# Minibinder design against esterase YqiA

The target is esterase YqiA from Succinivibrionaceae.

Target sequence: MHICYIHGFLSGSAAVKSTILKNYIKENRSDLTFSAPDFPDTPKEAHDALIAYFENLTKKYEKIGLVGSSMGGFFSTLLSGVFGFRAVLLNPCVHPQDYFQNLIGDHVNTVTGERFTLKPQMLDTLKELDASITFNPCKIKVYLQDGDEVLDYKKSLAFYDKSEIVLMHGGCHAFTDFIDIVPEVLDFLENKN

Starting binder: RRRRRLRVRGVTDPRARRTFDRYEEYDEDDEDVVAAIVLFLIYRYSGPFSVEIGGRTITSPAR

Modelled complex:
Amino acid sequence: MHICYIHGFLSGSAAVKSTILKNYIKENRSDLTFSAPDFPDTPKEAHDALIAYFENLTKKYEKIGLVGSSMGGFFSTLLSGVFGFRAVLLNPCVHPQDYFQNLIGDHVNTVTGERFTLKPQMLDTLKELDASITFNPCKIKVYLQDGDEVLDYKKSLAFYDKSEIVLMHGGCHAFTDFIDIVPEVLDFLENKN
Amino acid sequence: RRRRRLRVRGVTDPRARRTFDRYEEYDEDDEDVVAAIVLFLIYRYSGPFSVEIGGRTITSPAR
């Protein structure tokens, strides 16, 4: 099975959780393969890059599982619906257009060095992507930390109400204790419940 | 790896201080921690800000 990490907004493929997952697989699960694509922070470009990436990756691997964090959780849900992947979501973003209203303006992704501008019309792109999501709830498992200082975890409780949800007490948006759940995450992606 | 204290300029809100305290013990090179702090400030705090982590300076977006 191939495992793919989908990073969040202002992050990248070499972020700490991606590295934790890659190293865990290398050291403990050498039967699995791993990748993590870089993709732009702008909504249309991110979507198009991820679709193209997985259109090619599905030619190489019969079974692909996703681990998505924050905005990467939003995209992992969308990709699960399009391609049928199982996905684990870490503090996922739900209805991202509601958060991106406050992000309009110029940004620098300090992980990739990319400069970009979020424009008001990109909110319409997010609304369209959000409305297009169809997914099988049995293929999604959601880890929520009620200490998430950025996202309202209750939106995820409502949106993923037919999926398996693990609500953890405390924690943070960055999900800094991710290493503790990696075995469970991989078991779900392999359908070993 | 040495932990470094997070520095945030232009933000005096006590609720923001509690959030920063939660991250002071985390690796300042953790890109997801940096992103979470920036997003928290943008989402929950309407004033201009500057954050310095590991020699990197991140400022509020120009609007």
């Amino acid at each position: 099975m191939h495992i793919c990490y989908i990073h969040g907004f202002l992050s990248g493929s070499a972020a700490v959780k991606s590295t934790i997952l890659k190293n865990y697989i290398k050291e403990n699960r050498s039967d699995l393969t791993f990748s993590a694509p870089d993709f732009p922070d702008t909504p249309k470009e991110a979507h198009d890059a991820l679709i193209a990436y997985f259109e090619n990756l599905t030619k190489k691997y019969e079974k692909i599982g996703l681990v998505g964090s924050s905005m990467g959780g939003f995209f992992s849900t969308l990709l699960s619906g399009v391609f049928g992947f199982r996905a684990v979501l870490l503090n996922p973003c739900v209805h991202p257009q509601d958060y991106f209203q406050n992000l309009i303006g110029d940004h620098v992704n300090t992980v990739t060095g990319e400069r970009f501008t979020l424009k008001p019309q990109m909110l319409d792109t997010l609304k369209e992507l959000d409305a297009s999501i169809t997914f099988n709830p049995c293929k999604i498992k959601v880890y929520l930390q009620d200490g998430d200082e950025v996202l309202d975890y209750k939106k995820s409780l409502a949106f993923y109400d037919k999926s398996e949800i693990v609500l953890m007490h405390g924690g943070c948006h960055a999900f800094t204790d991710f290493i503790d759940i990696v075995p469970e995450v991989l078991d779900f992606l392999e359908n070993k419940n | 790896r040495r932990r470094r204290r997070l520095r945030v300029r232009g933000v005096t809100d006590p609720r923001a201080r509690r959030t920063f305290d939660r991250y002071e013990e985390y690796d300042e090179d953790d890109e997801d921690v940096v992103a979470a702090i920036v997003l928290f400030l943008i989402y929950r705090y309407s004033g201009p800000f500057s954050v310095e982590i590991g020699g990197r300076t991140i400022t509020s977006p120009a609007r």

All structures and binding outcomes here are computed predictions, not laboratory measurements.

## Binder helix 2 and the loop before it

The first mutant carries the binder mutations D32→E, Y43→L and S60→I, and predicted binding is stronger. The starting design has no reliable placement on the target, but this one does. E32 hydrogen-bonds to target Y5 and the backbone of target V16 and K17, and forms a salt bridge with target K17. L43 only grazes the surface around target L103, and I60 makes no lasting contact. Glutamate's extra reach is a plausible cause, although it is not tested alone. This mutant becomes the parent, the design that further mutations build on.

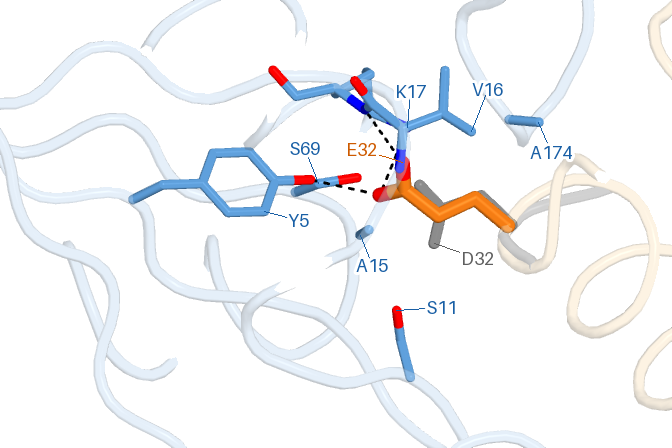
D32→E near target Y5, V16 and K17, with the old side chain in gray, the new one in orange and target residues in blue. In every panel, a dashed line is a polar contact in that particular model; a bond that most other predictions lack is treated as absent in the text.

With Y26→W and R56→M, predicted affinity falls. Y26 packs against and hydrogen-bonds to target T176, while R56 only brushes target T110. Tryptophan is bulkier and lacks the hydroxyl, which may be why the mutant cannot be placed reliably. The parent stays.

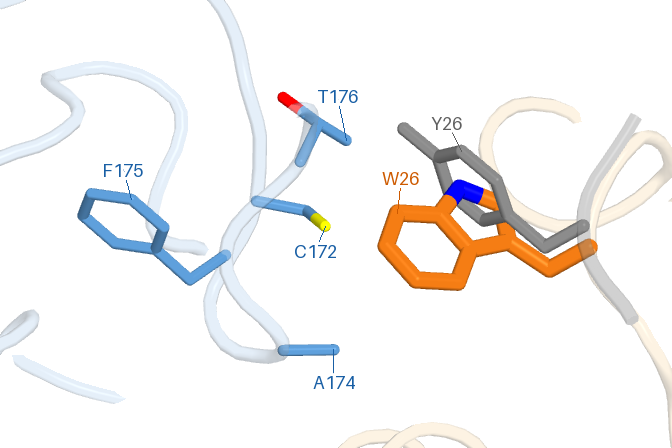
Y26→W beside target C172, A174 and T176.

The combination E31→S, V33→I and I42→L is predicted to be tolerated, with little change. S31 adds a hydrogen bond to target S11, I33 rests against target A174, and L42 reaches target H107 as well as L103. The added contacts bring no clear benefit, and the mutations are not kept.

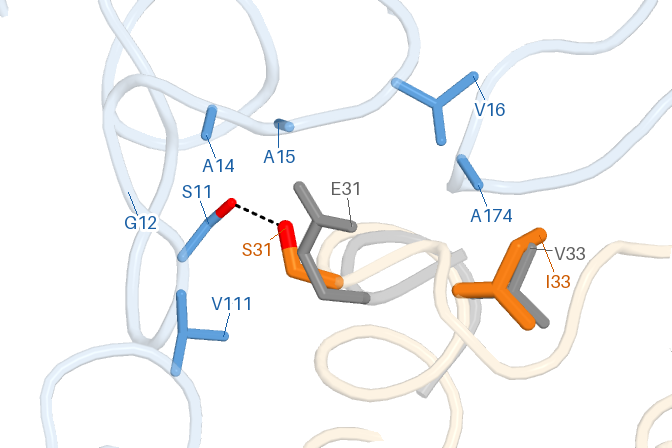
E31→S and V33→I with target S11, V111 and A174.

D30→L with E31→Y is predicted to be severely damaging. In the parent, D30 lies against target V16 and E31 against target V111. The mutant has no dependable binding mode, suggesting that the start of helix 2 suits small or polar side chains despite these nonpolar neighbours. Neither mutation is retained.

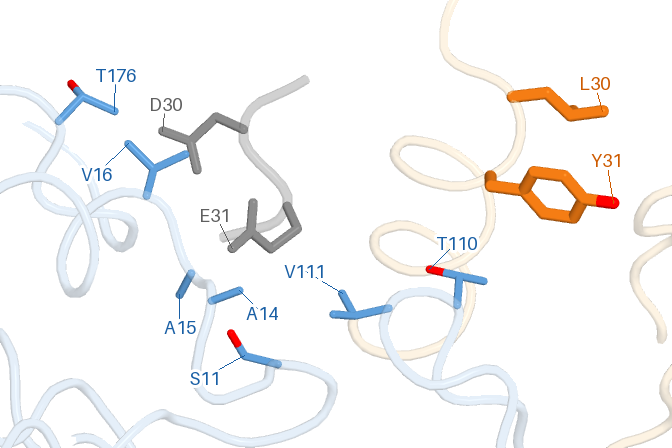
D30→L and E31→Y, overlaid on the parent's pose, near target V16 and V111.

Predicted affinity rises with E31→N and I42→K. N31 keeps the contact with target V111, and its amide hydrogen-bonds to the backbone of target A14 and V16. Where I42 lay against target L103, K42 packs against and hydrogen-bonds to target H107. Either new polar interaction could outweigh the loss of the bond between Y26 and target T176. This is the new parent.

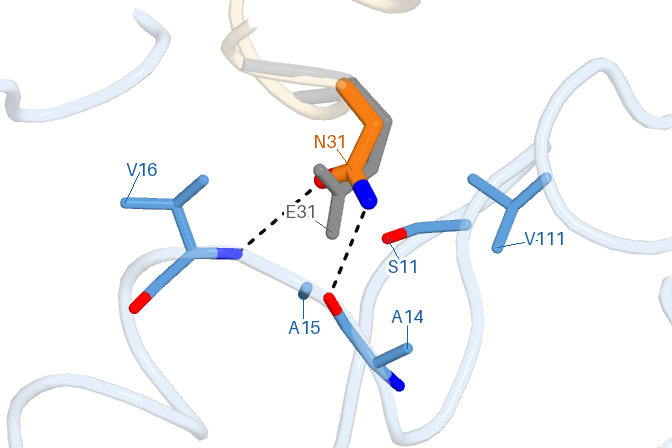
E31→N beside target A14, A15, V16 and V111.

A36→V and L43→K make predicted binding much weaker. A36 sits against target H173, where valine may not fit, and L43 now rests on target Y99 and L103, an unpromising setting for a charge. No convincing complex emerges, so the two explanations cannot be separated, and the parent stands.

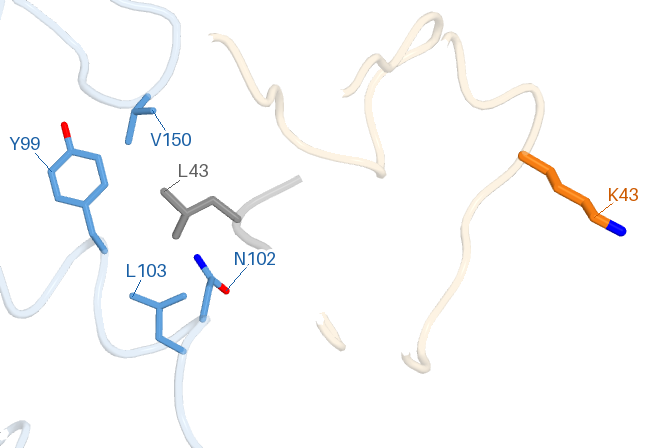
L43→K, overlaid on the parent's pose, among target Y99, N102, L103 and V150.

## The contact faces of both binder helices

V8→I with R22→K leaves predicted binding about the same. K22 preserves arginine's hydrogen bonds to the backbone of target G147 and G171 and adds a salt bridge to target E149. Meanwhile, binder R44 loses its bond to the backbone of target E149, perhaps cancelling the gain. Position 8 makes no lasting contact either way. The pair is not carried forward.

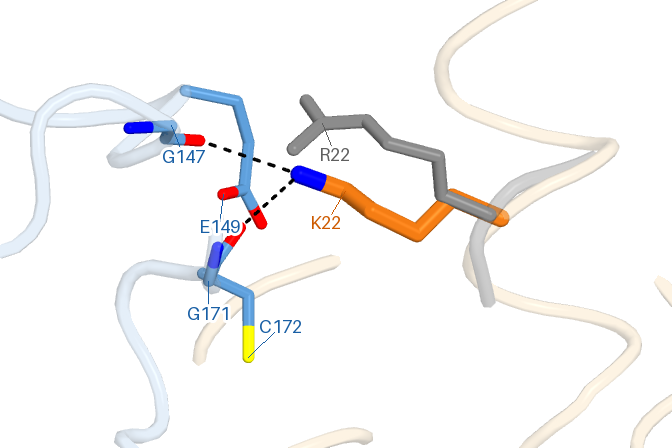
R22→K near target G147, E149 and G171.

Together, V33→A and F40→Y are predicted to be advantageous. The local contacts do not explain why: position 33 still only skims target A174, and either ring at 40 lies against target E149. The benefit may be indirect, since binder Y23 gains packing with target C172 and hydrogen bonds to the backbone of target H173 and A174. Both mutations enter the parent.

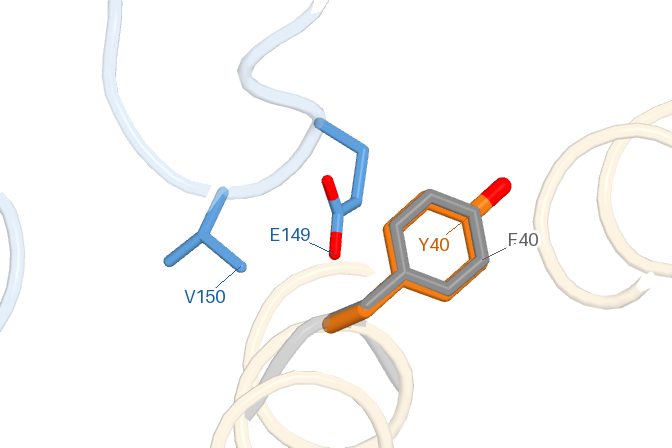
F40→Y beside target E149 and V150.

Predicted affinity falls sharply with R22→H, N31→I and L39→Y. The mutant, which finds no settled position, replaces the side chains bonding to the backbone of target G147 (R22) and of target A14 and V16 (N31). It also puts a large ring with a hydroxyl where L39 meets the hydrophobic target residues F9, L10 and V150. Any of these could be responsible, and none is kept.

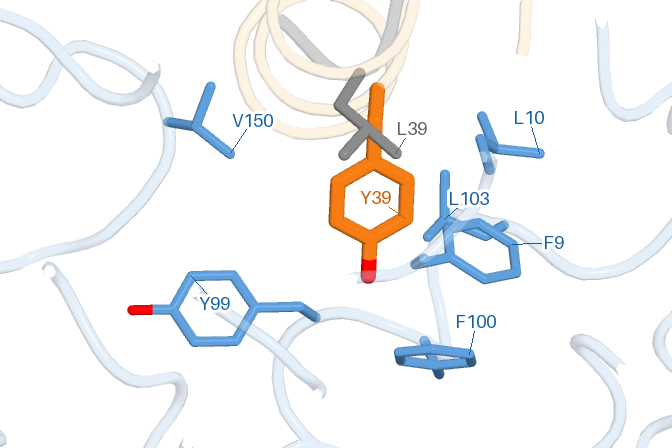
L39→Y, overlaid on the parent's pose, among target F9, L10, L103 and V150.

E32→K plus L43→E is predicted to be highly damaging. Lysine at 32 would face the like charge of target K17, formerly a salt-bridge partner, and glutamate at 43 would bring a charge against target Y99 and L103. Both mismatches are inferred, as the mutant's placement is uncertain. The parent is unchanged.

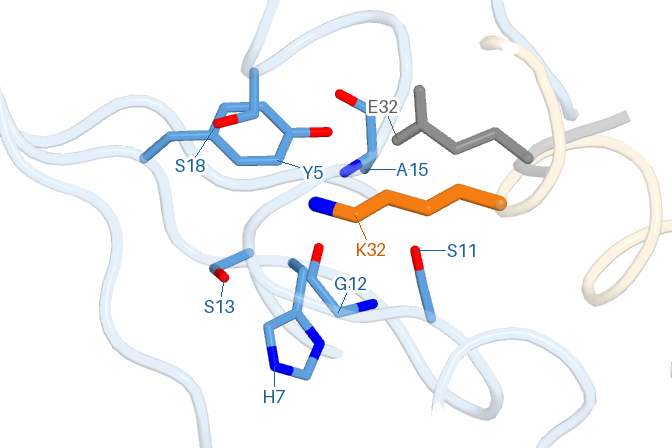
E32→K, overlaid on the parent's pose, near target Y5, H7, S11 and A15.

R22→K returns, now with S50→T, and predicted binding is stronger. K22 holds the backbone bond to target G147 and again adds a salt bridge to target E149, while position 50 has no persistent contact before or after. The salt bridge is an attractive explanation, but it brought no net gain earlier, so T50 or the altered parent may matter too. Both mutations are carried forward.

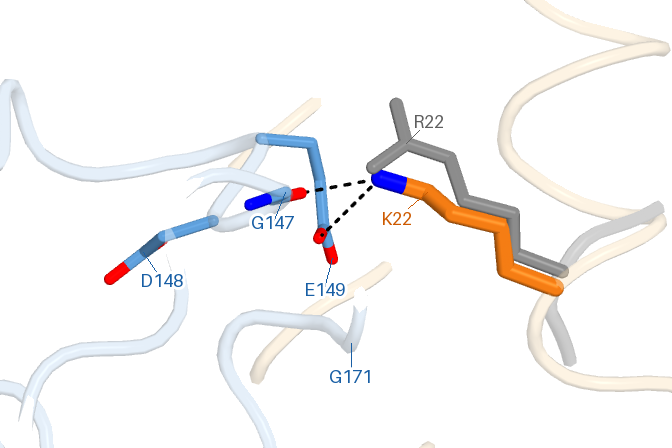
R22→K with target G147, D148 and E149.

## The hydrophobic patch at target F9, L10 and L103

With L39→P and L43→M, predicted binding is far weaker. L39 spans target F9, L10, L103 and V150, and L43 extends that packing to target Y99. Proline probably distorts helix 2 as well as removing nonpolar surface. Without a trustworthy complex, methionine's part is unclear. Both leucines stay.

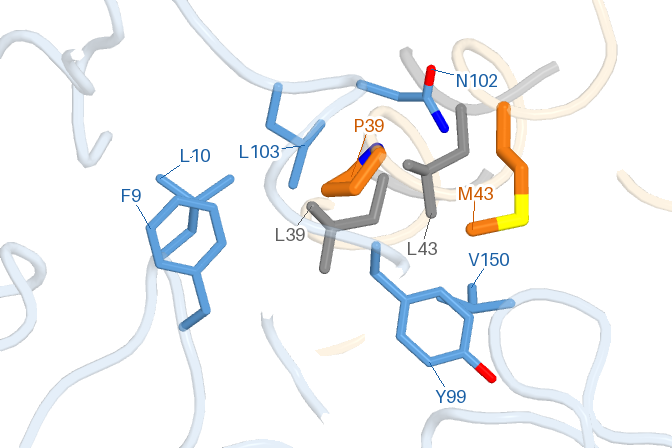
L39→P and L43→M, overlaid on the parent's pose, with target F9, L10, Y99 and L103.

D30→Y, N31→T and L39→I cause a large fall in predicted affinity. Y30 loses the contact with target V16, and I39, branched closer to the backbone, no longer reaches target L103. N31 has by now kept only its packing with target V111. T31 gains a backbone bond to target V16, but E32 loses its own to target V16 and K17, which may be a poor exchange. The mutant is dropped.

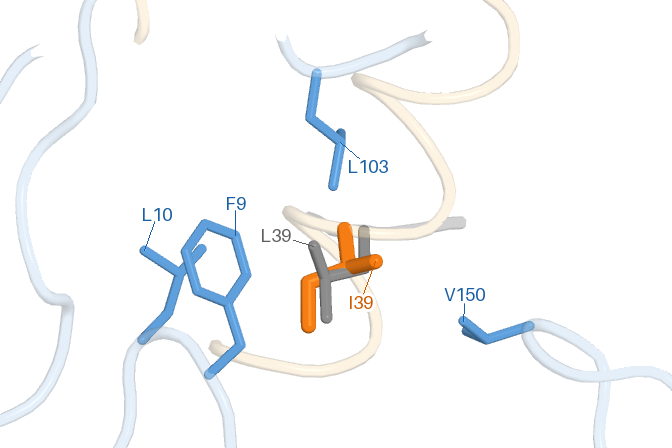
L39→I among target F9, L10, L103 and V150.

The set T19→H, D30→T and L39→F is predicted to be strongly damaging. H19 still lies against target E149, but T30 leaves target V16, and F39 trades target L10 for L151. E32 also loses its bonds to target Y5 and the V16 backbone. The cost could come from the altered packing, the loosened glutamate or both. The parent is retained.

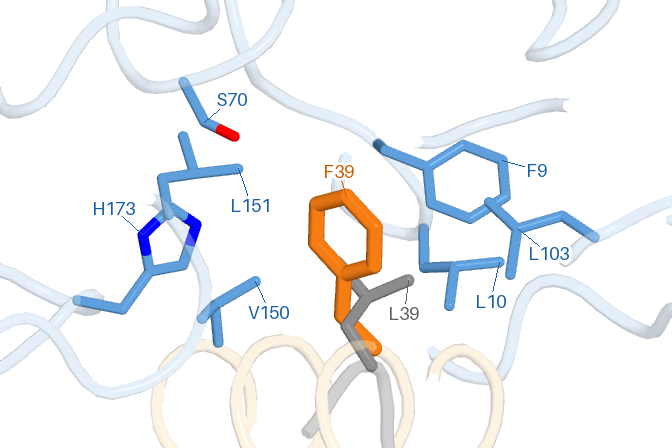
L39→F with target F9, L10, L103, V150 and L151.

## The flanks of the patch

Predicted affinity falls steeply with Y23→A and R63→K. Y23 packs against target E149, C172 and A174, and hydrogen-bonds to target E149 and the backbone of H173 and A174. Alanine keeps none of this, and the binder shifts on the target. K63 also gives up arginine's hydrogen bond to target N102, although the missing tyrosine seems the likelier cause. Neither mutation is adopted.

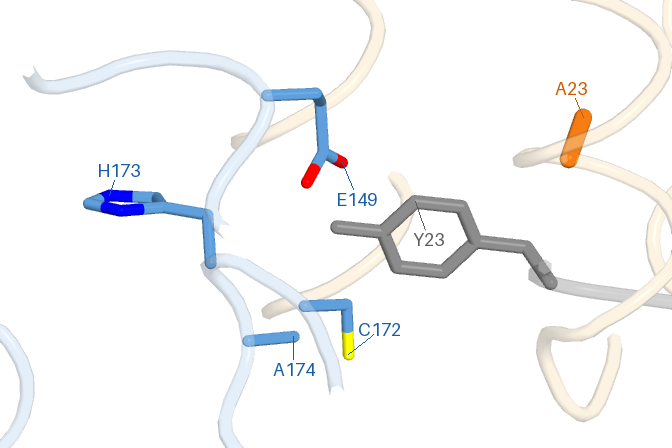
Y23→A beside target E149, C172, H173 and A174.

R15→A with K42→Q gives weaker predicted binding. Position 15 has no stable contact in either form. Q42 still rests on target L103 but loses lysine's packing and hydrogen bond with target H107, suggesting that reaching this histidine is useful. The parent remains.

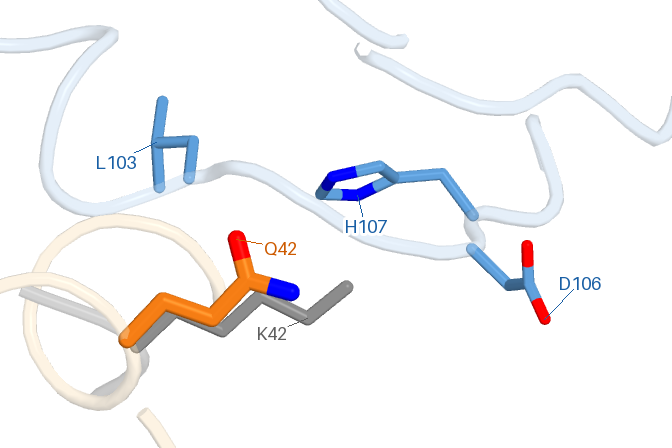
K42→Q near target L103, D106 and H107.

The pair Y40→F and L43→V is predicted to be damaging. F40 lies against target E149 just as tyrosine does, whereas the shorter V43 loses target Y99 and only brushes target N102 and L103. Reduced packing is the visible change, but a role for the Y40 hydroxyl cannot be excluded. The mutant is set aside.

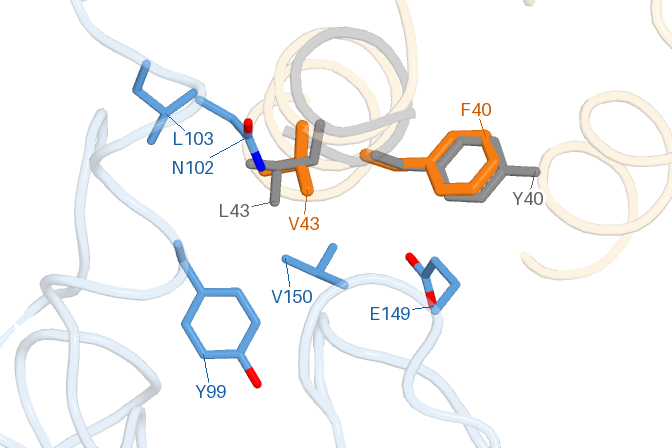
Y40→F and L43→V with target Y99, L103 and E149.

For D30→M with V38→F, predicted binding is much weaker. F38 makes fuller contact with target L10 than valine did, but M30 leaves target V16, and E32 loses its hydrogen bonds to target Y5 and the backbone of V16 and K17. The added packing apparently cannot make up for this disturbance, and the mutations are not kept.

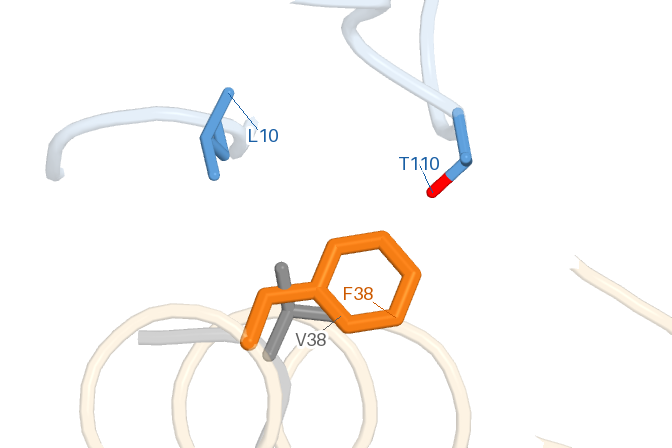
V38→F beside target L10 and T110.

## The interface as a whole

The best design is the parent formed by adding R22→K and S50→T, and its predicted binding is far stronger than that of the start. It also carries E31→N, D32→E, V33→A, F40→Y, I42→K, Y43→L and S60→I.

Final binder: RRRRRLRVRGVTDPRARRTFDKYEEYDEDDNEAVAAIVLYLKLRYSGPFTVEIGGRTITIPAR

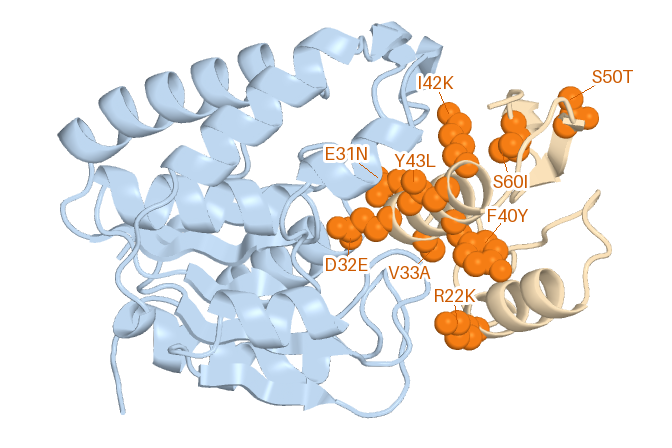
The final complex, with the target in pale blue, the binder in pale orange and side chains that differ from the start as orange spheres.

The predictions favor a leucine-rich centre with polar anchors around it. On binder helix 2, L39 covers target F9, L10, L103 and V150, L43 meets target Y99 and L103, and the small A36 fits against target H173. At the start of that helix, they favor glutamate at 32 for target Y5 and K17, beside the short polar D30 and N31. Farther along, a long hydrogen-bond donor, K42, reaches target H107. On helix 1, Y23 combines ring packing with bonds to the backbone of target H173 and A174, while K22 pairs with target E149, which binder Y40 also contacts.

The predictions disfavor charge or a shorter side chain at binder position 43, charge reversal at 32, loss of the ring at 23, and proline, aromatic or β-branched residues at 39. Every mutant replacing D30 also fares much worse, and those that can be placed all lose hydrogen bonds from E32. Because the mutations always come in groups, these preferences are inferences, but they consistently favor preserving the polar anchors over adding nonpolar bulk beside them.